Interviewer: What chemical problem does this site on the DUF6930 domain-containing protein from Gammaproteobacteria pose?

Designer: A minibinder has to cover nonpolar side chains spread over strands and helices, while accommodating polar backbone groups and nearby charges. All structures and outcomes here are computed, not measured.

Interviewer: The target sequence is MLGFINLELMLPIDPAQFTNNEAWLLLQLNDVPVQTTQDGDFNALAIMELSTGMIFGMEMVRVTESEMSEFQSRKLLAAAEAQAGSRPQQLFIDSERKADNVSSVATAMGISIERAPSDELAPLSREARDGFAAHISRGPP

The starting binder is MSKRIKLDLSSEVLEVIKIYFNLNGNKIDEGFEALQEVIEEFKKSNGREITPEELKKEAEELKKRQ

Predicted structure:
């Protein structure tokens, strides 16, 4: 009998464990609100395919809203499905994010919702978040 | 974390970015670079900035030619 050799009981989510389009992540791309000249401030939420880091859609959600609307959730998930060519098995969402609408829409599409702590999800999105911040800070494209 | 996000983005710029990523899946850096090329080529050819509606039309035409 092996002793008590336990590897980490809570391993980070490893992108290499997923096949292409097996799992998506709902992520917020911006660390600070995206400010506009006349239309208020927004958070940019996106779908990322976990094995490749591909962004399959984006929605702008007003910072005054606690979550993405049902309509925005339908649009985002439909855009991601069209780009990926199929639905994933799983959608990962930060356990602290209010996401009832997107979860309801995804569940109706047959996608399993996986809630995970920010510490496990943040490494998966770091490159995308850094890239978004760099490009947005440059000014108009 | 950072104060790098520009404070005075136009809503039209945000809409252009949103439309592009909703139609053309890509990694963030590659997507922004490709979007910039579309915007610059449009401006070079037409002497003005592309609109969200024009970007949507161009992106839809590209999909048809895959």
């Amino acid at each position: 009998m092996l002793g008590f050799i336990n590897l980490e009981l809570m391993l980070p989510i490893d992108p290499a464990q997923f096949t292409n389009n097996e799992a998506w992540l709902l992520l917020q791309l911006n660390d600070v609100p995206v400010q506009t000249t006349q239309d208020g401030d927004f958070n940019a939420l996106a779908i990322m395919e976990l094995s490749t880091g591909m962004i399959f859609g984006m929605e702008m959600v007003r910072v005054t809203e606690s979550e993405m609307s049902e309509f925005q959730s339908r649009k985002l998930l439909a855009a991601a499905e069209a780009q990926a060519g199929s639905r994933p098995q799983q959608l990962f969402i930060d356990s602290e994010r209010k996401a009832d609408n997107v979860s309801s829409v995804a569940t109706a599409m047959g996608i399993s919702i996986e809630r995970a702590p920010s510490d496990e999800l943040a490494p998966l999105s770091r490159e995308a978040r850094d890239g978004f911040a760099a490009h947005i800070s440059r000014g108009p494209p | 974390m950072s104060k790098r996000i520009k404070l005075d983005l136009s809503s039209e710029v945000l809409e252009v970015i949103k439309i592009y990523f909703n139609l053309n899946g890509n990694k963030i850096d590659e997507g922004f670079e490709a979007l910039q090329e579309v915007i610059e080529e449009f401006k070079k050819s037409n002497g003005r900035e592309i609109t969200p509606e024009e970007l949507k039309k161009e992106a839809e035409e590209l999909k048809k030619r895959q």

What does the binder replacement F21L do?

Designer: It is predicted to bind far worse. In the binder's first helix, F21 rests against target I55 and M58 and has a backbone hydrogen bond to Q83. Leucine keeps target M58 and reaches F132, but loses I55 and that bond, and neighboring contacts shift. It probably fills the space less well than the ring.

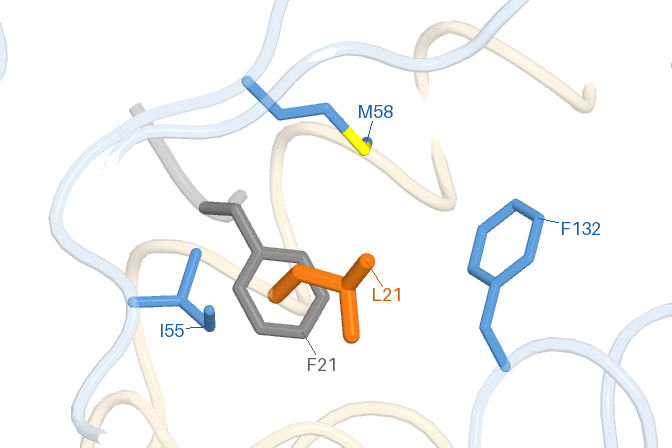
F21L near target I55, M58 and F132, with the old side chain gray, the new one orange and target residues blue. Dashes in these pictures mark polar contacts in a single prediction; a bond that most other predictions lack is treated as absent in the text.

Interviewer: What about N24Q+F32Q+I39V?

Designer: Binding is far less likely, by the model, and the binder cannot be placed reliably. In its second helix, F32 originally meets target F132, H135 and I136, while I39 meets target P141. Polar glutamine plausibly suits the largely nonpolar patch poorly, but this step does not isolate it.

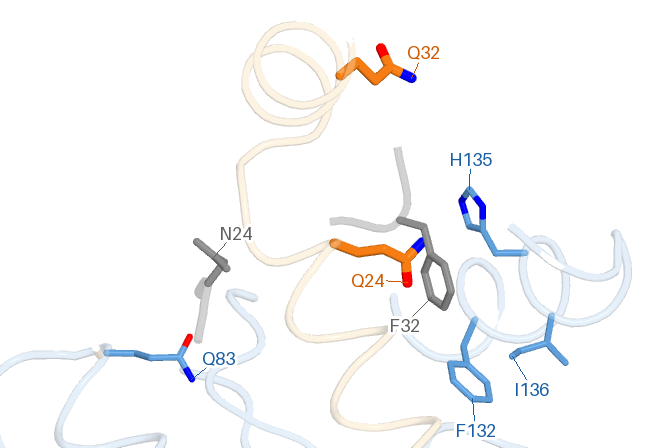
F32Q and N24Q, overlaid on the earlier pose, near target Q83, F132, H135 and I136.

Interviewer: And K27R?

Designer: Predicted binding is about the same. This loop lysine only grazes the target. Arginine hydrogen-bonds to the target's T52 backbone, contacts M54 and forms a salt bridge with E127, while binder I28 loses target F132. The new contacts bring no net gain, so the start remains the baseline.

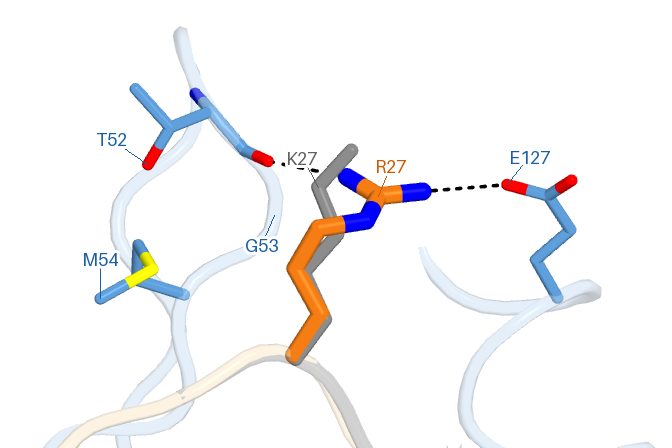
K27R beside target T52, G53, M54 and E127.

Interviewer: How does E33K fare?

Designer: The prediction hardly moves. Binder E33 only brushes target H135, and lysine finds no lasting partner, which may explain why reversing the charge matters little.

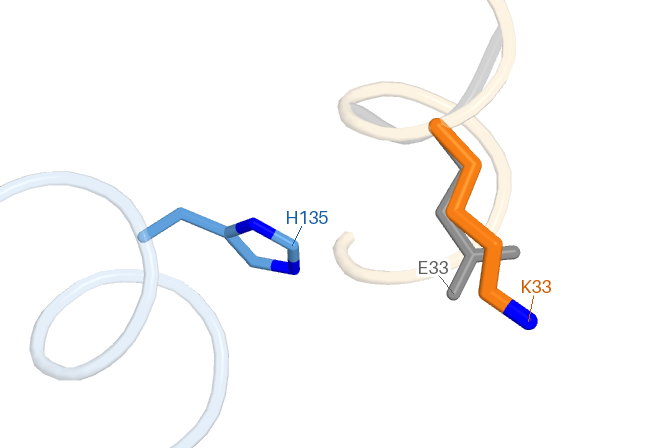
E33K near target H135.

Interviewer: What happens with F21Y?

Designer: It is a far poorer predicted binder, with no dependable placement. Tyrosine adds just a hydroxyl to the ring lying against target I55 and M58. That spot may lack the room or a hydrogen-bond partner for it.

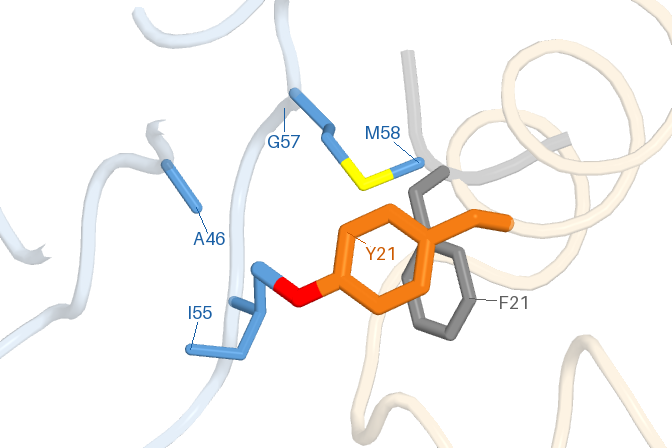
F21Y among target A46, I55, G57 and M58.

Interviewer: And D8Y+K27R+D29G?

Designer: That is predicted to bind worse. Binder Y8 lies along target Q35, T36 and T37, where aspartate made little contact, and R27 again pairs with target E127. Glycine removes a like charge near E127 but gives up the hydrogen bond to target H135. It could also loosen the second helix, though the three effects cannot be separated.

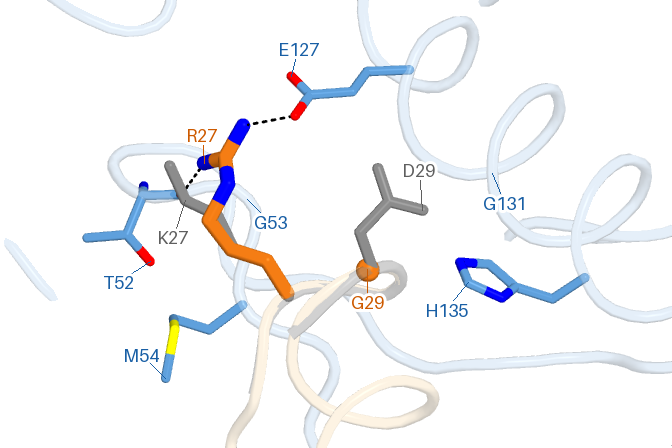
K27R and D29G near target T52, M54, E127 and H135.

Interviewer: What does L7K+D8Y+L23I give?

Designer: A better predicted binder, which becomes the baseline. Binder Y8 again covers target Q35, T36 and T37. K7 lightly touches target Q35 and I136 through G139, while I23, like the leucine before it, skims target Q83. A broad ring against the target loop is a plausible contributor, but the previous step had it too, so it cannot take sole credit.

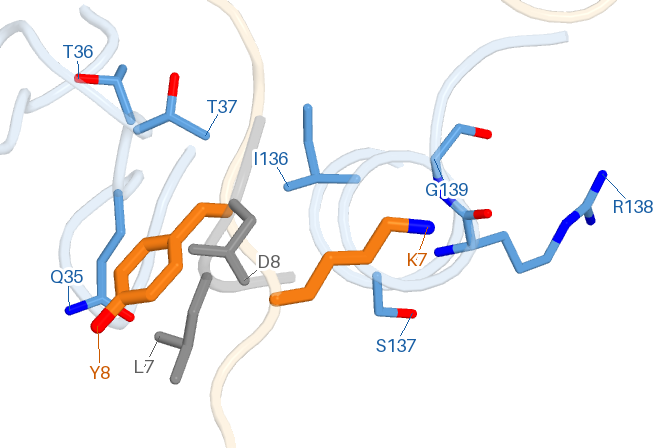
L7K and D8Y near target Q35 through T37 and I136 through G139.

Interviewer: From there, what about N26V+K27W+D29N?

Designer: It is expected to be a weaker binder. Position 26 keeps its backbone bond with target I55, and N29 still bonds to target H135. W27 spreads over target T52, G53 and M54, bonding to the T52 backbone. Binder L9 loses target I136, but the contacts offer no clear explanation.

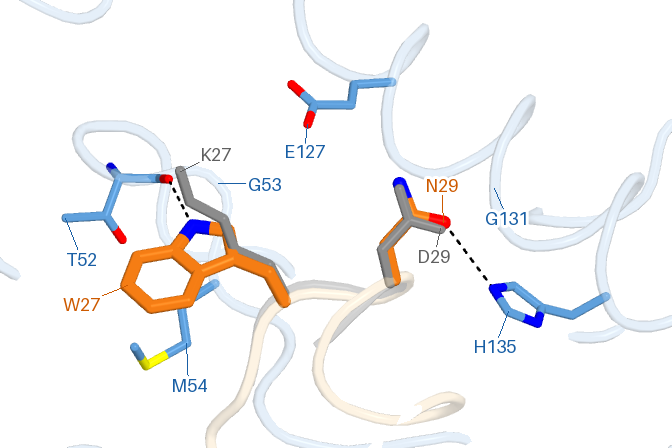
K27W and D29N near target T52, G53, M54 and H135.

Interviewer: And N22H+I23Q+E40M?

Designer: That is computed to be strongly unfavorable. Binder H22 retains asparagine's hydrogen bonds to target M58 and Q83 and adds one to E59. Binder Q23 stays marginal, and M40 loses glutamate's contact with target P141. These changes do not account for so large a drop.

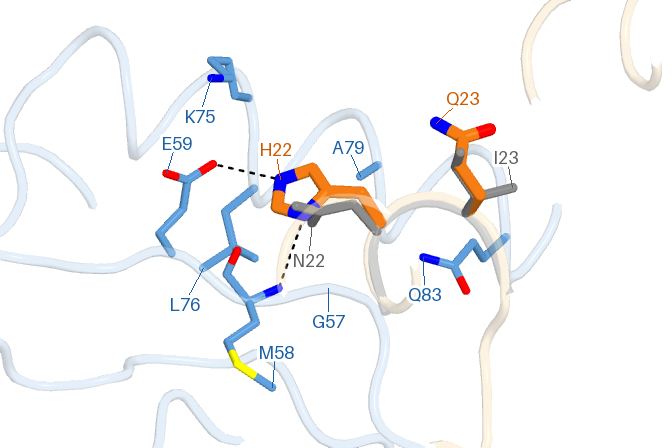
N22H and I23Q near target M58, E59, A79 and Q83.

Interviewer: What does K63E do?

Designer: It leaves predicted binding essentially unchanged and is not kept. This third-helix lysine scarcely reaches target A82 and Q83, and glutamate makes no stable contact, consistent with a peripheral position.

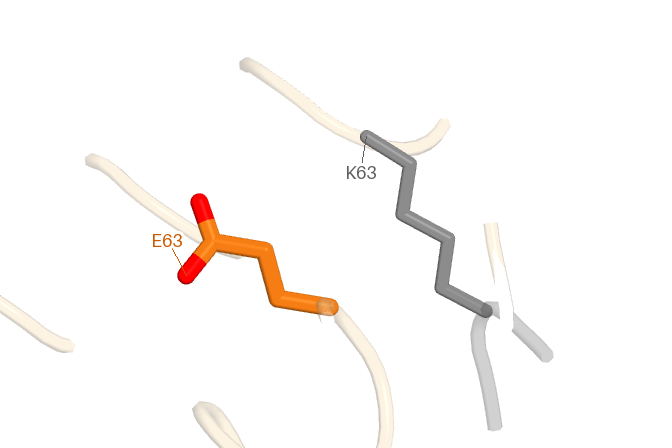
K63E, with the old binder overlaid on the new pose.

Interviewer: How about Y8S+F21Y+F32Q?

Designer: By the model, it is much less likely to bind, and no reliable arrangement emerges. Three aromatic contacts are altered together: Y8 with the target loop, F21 with target I55 and M58, and F32 with target F132 and H135. F21Y alone was very damaging earlier and may be enough here.

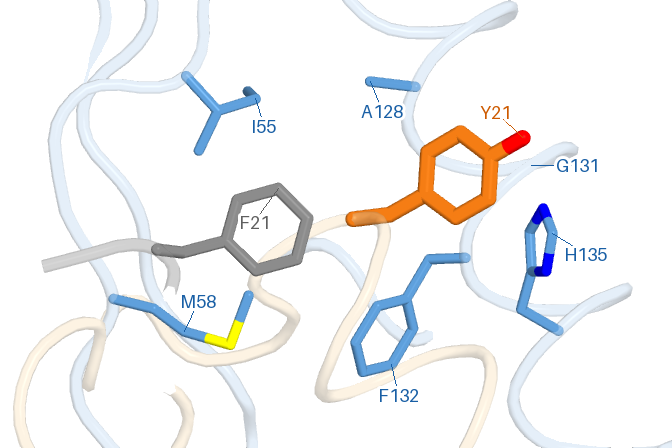
F21Y, overlaid on the earlier pose, near target I55, M58 and F132.

Interviewer: And I28F?

Designer: It is predicted to bind far worse, and its placement becomes uncertain. Binder I28 nestles among target L29, I55, A128, G131 and F132. Phenylalanine is also nonpolar, so its larger, rigid shape is the likely problem.

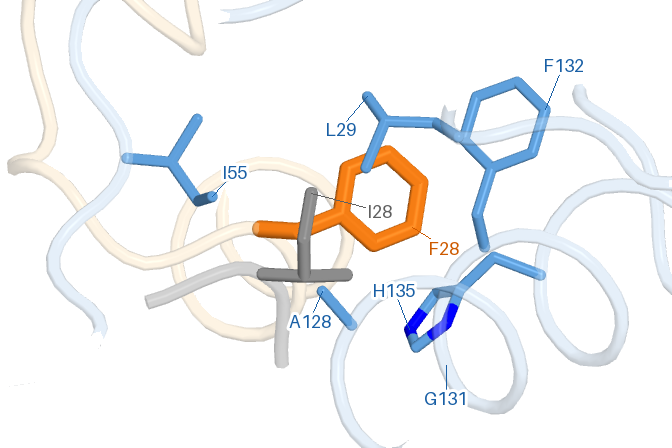
I28F among target L29, I55, A128, G131 and F132.

Interviewer: What comes of Y8D+N22Q+I28V?

Designer: A poorer predicted binder. D8 keeps only T37 of the target loop. Binder Q22 loses target G57, A79 and the hydrogen bond to the M58 backbone, while the shorter V28 no longer reaches target L29. Any of these losses could contribute.

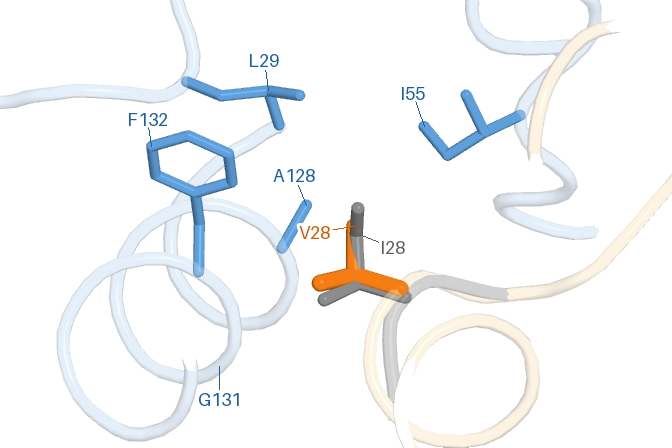
I28V among target L29, I55, A128, G131 and F132.

Interviewer: What about N24L?

Designer: It is expected to be a stronger binder and becomes the baseline. Both asparagine and leucine at this loop position merely graze target Q83, so the contacts do not explain the gain. An effect on the binder's own shape is possible.

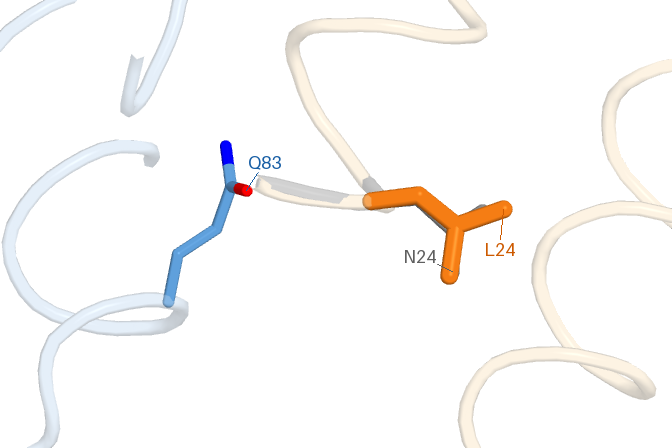
N24L near target Q83.

Interviewer: And E12D+K27R+Q36E?

Designer: Predicted binding stays about level, so the baseline stands. Binder position 12 still has no steady partner, R27 again engages target T52, M54 and E127, and E36 gains a hydrogen bond to target H135. Such polar contacts may only repay the cost of displacing water.

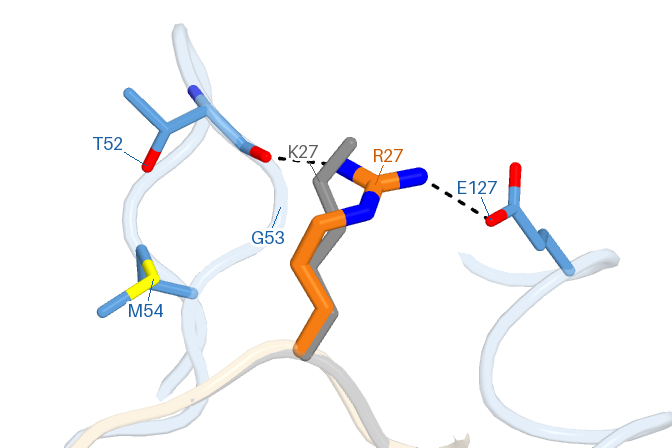
K27R beside target T52, G53, M54 and E127.

Interviewer: How does K7R+S10N+L14Y fare?

Designer: It is computed to be unfavorable. Binder R7 loses lysine's contact with target S137, and position 10 remains marginal. Y14 keeps leucine's contacts with target F42 and M60, adding T36 and a hydrogen bond to D39. Tyrosine might crowd this spot, but its effect is not isolated.

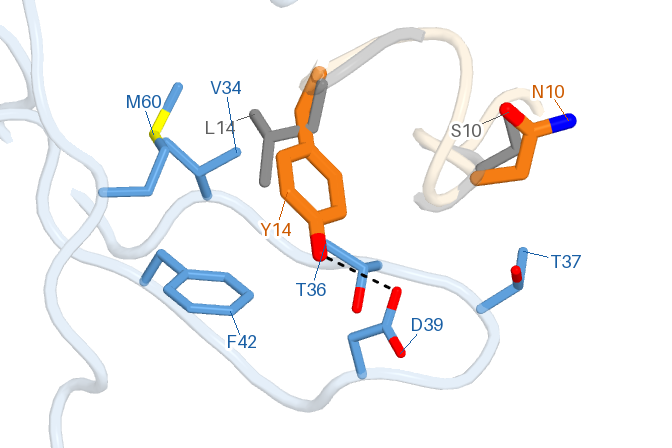
L14Y and S10N near target T36, T37, D39, F42 and M60.

Interviewer: Which design is best overall?

Designer: The one carrying L7K+D8Y+L23I+N24L, predicted to bind far better than the start, with a confidently modelled interface. Its sequence is MSKRIKKYLSSEVLEVIKIYFNILGNKIDEGFEALQEVIEEFKKSNGREITPEELKKEAEELKKRQ

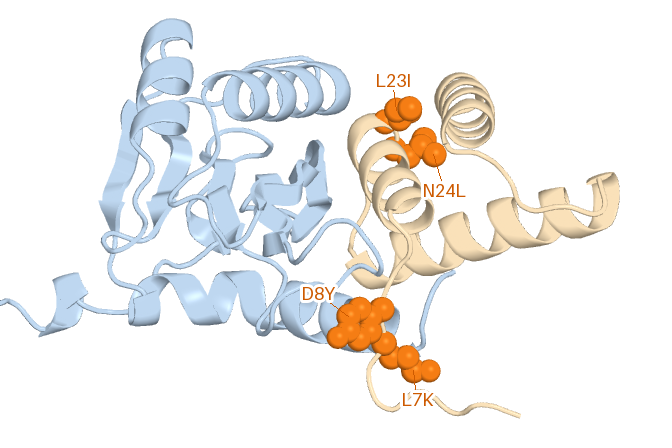
The final complex, with the target pale blue, the binder pale orange and side chains that differ from the start as orange spheres.

Interviewer: What does this target want from a binder?

Designer: The predictions favor closely fitted nonpolar side chains, most clearly binder F21 against target I55 and M58, and binder I28 between target I55 and the helix bearing F132. Binder L14, I17 and F32 extend that surface. Around it, binder L9 and N26 pair with the target backbone, while the short polar S11, N22 and D29 hydrogen-bond to target D39, M58 and H135, respectively. At the edges, the predictions favor binder K7, Y8 and I23 as a set, plus leucine at 24.

They argue against leucine or tyrosine at binder position 21, phenylalanine at 28 and, less certainly, glutamine at 32. Extra polar contacts from 27 or 36 bring no evident predicted gain, so preserving the nonpolar fit comes first.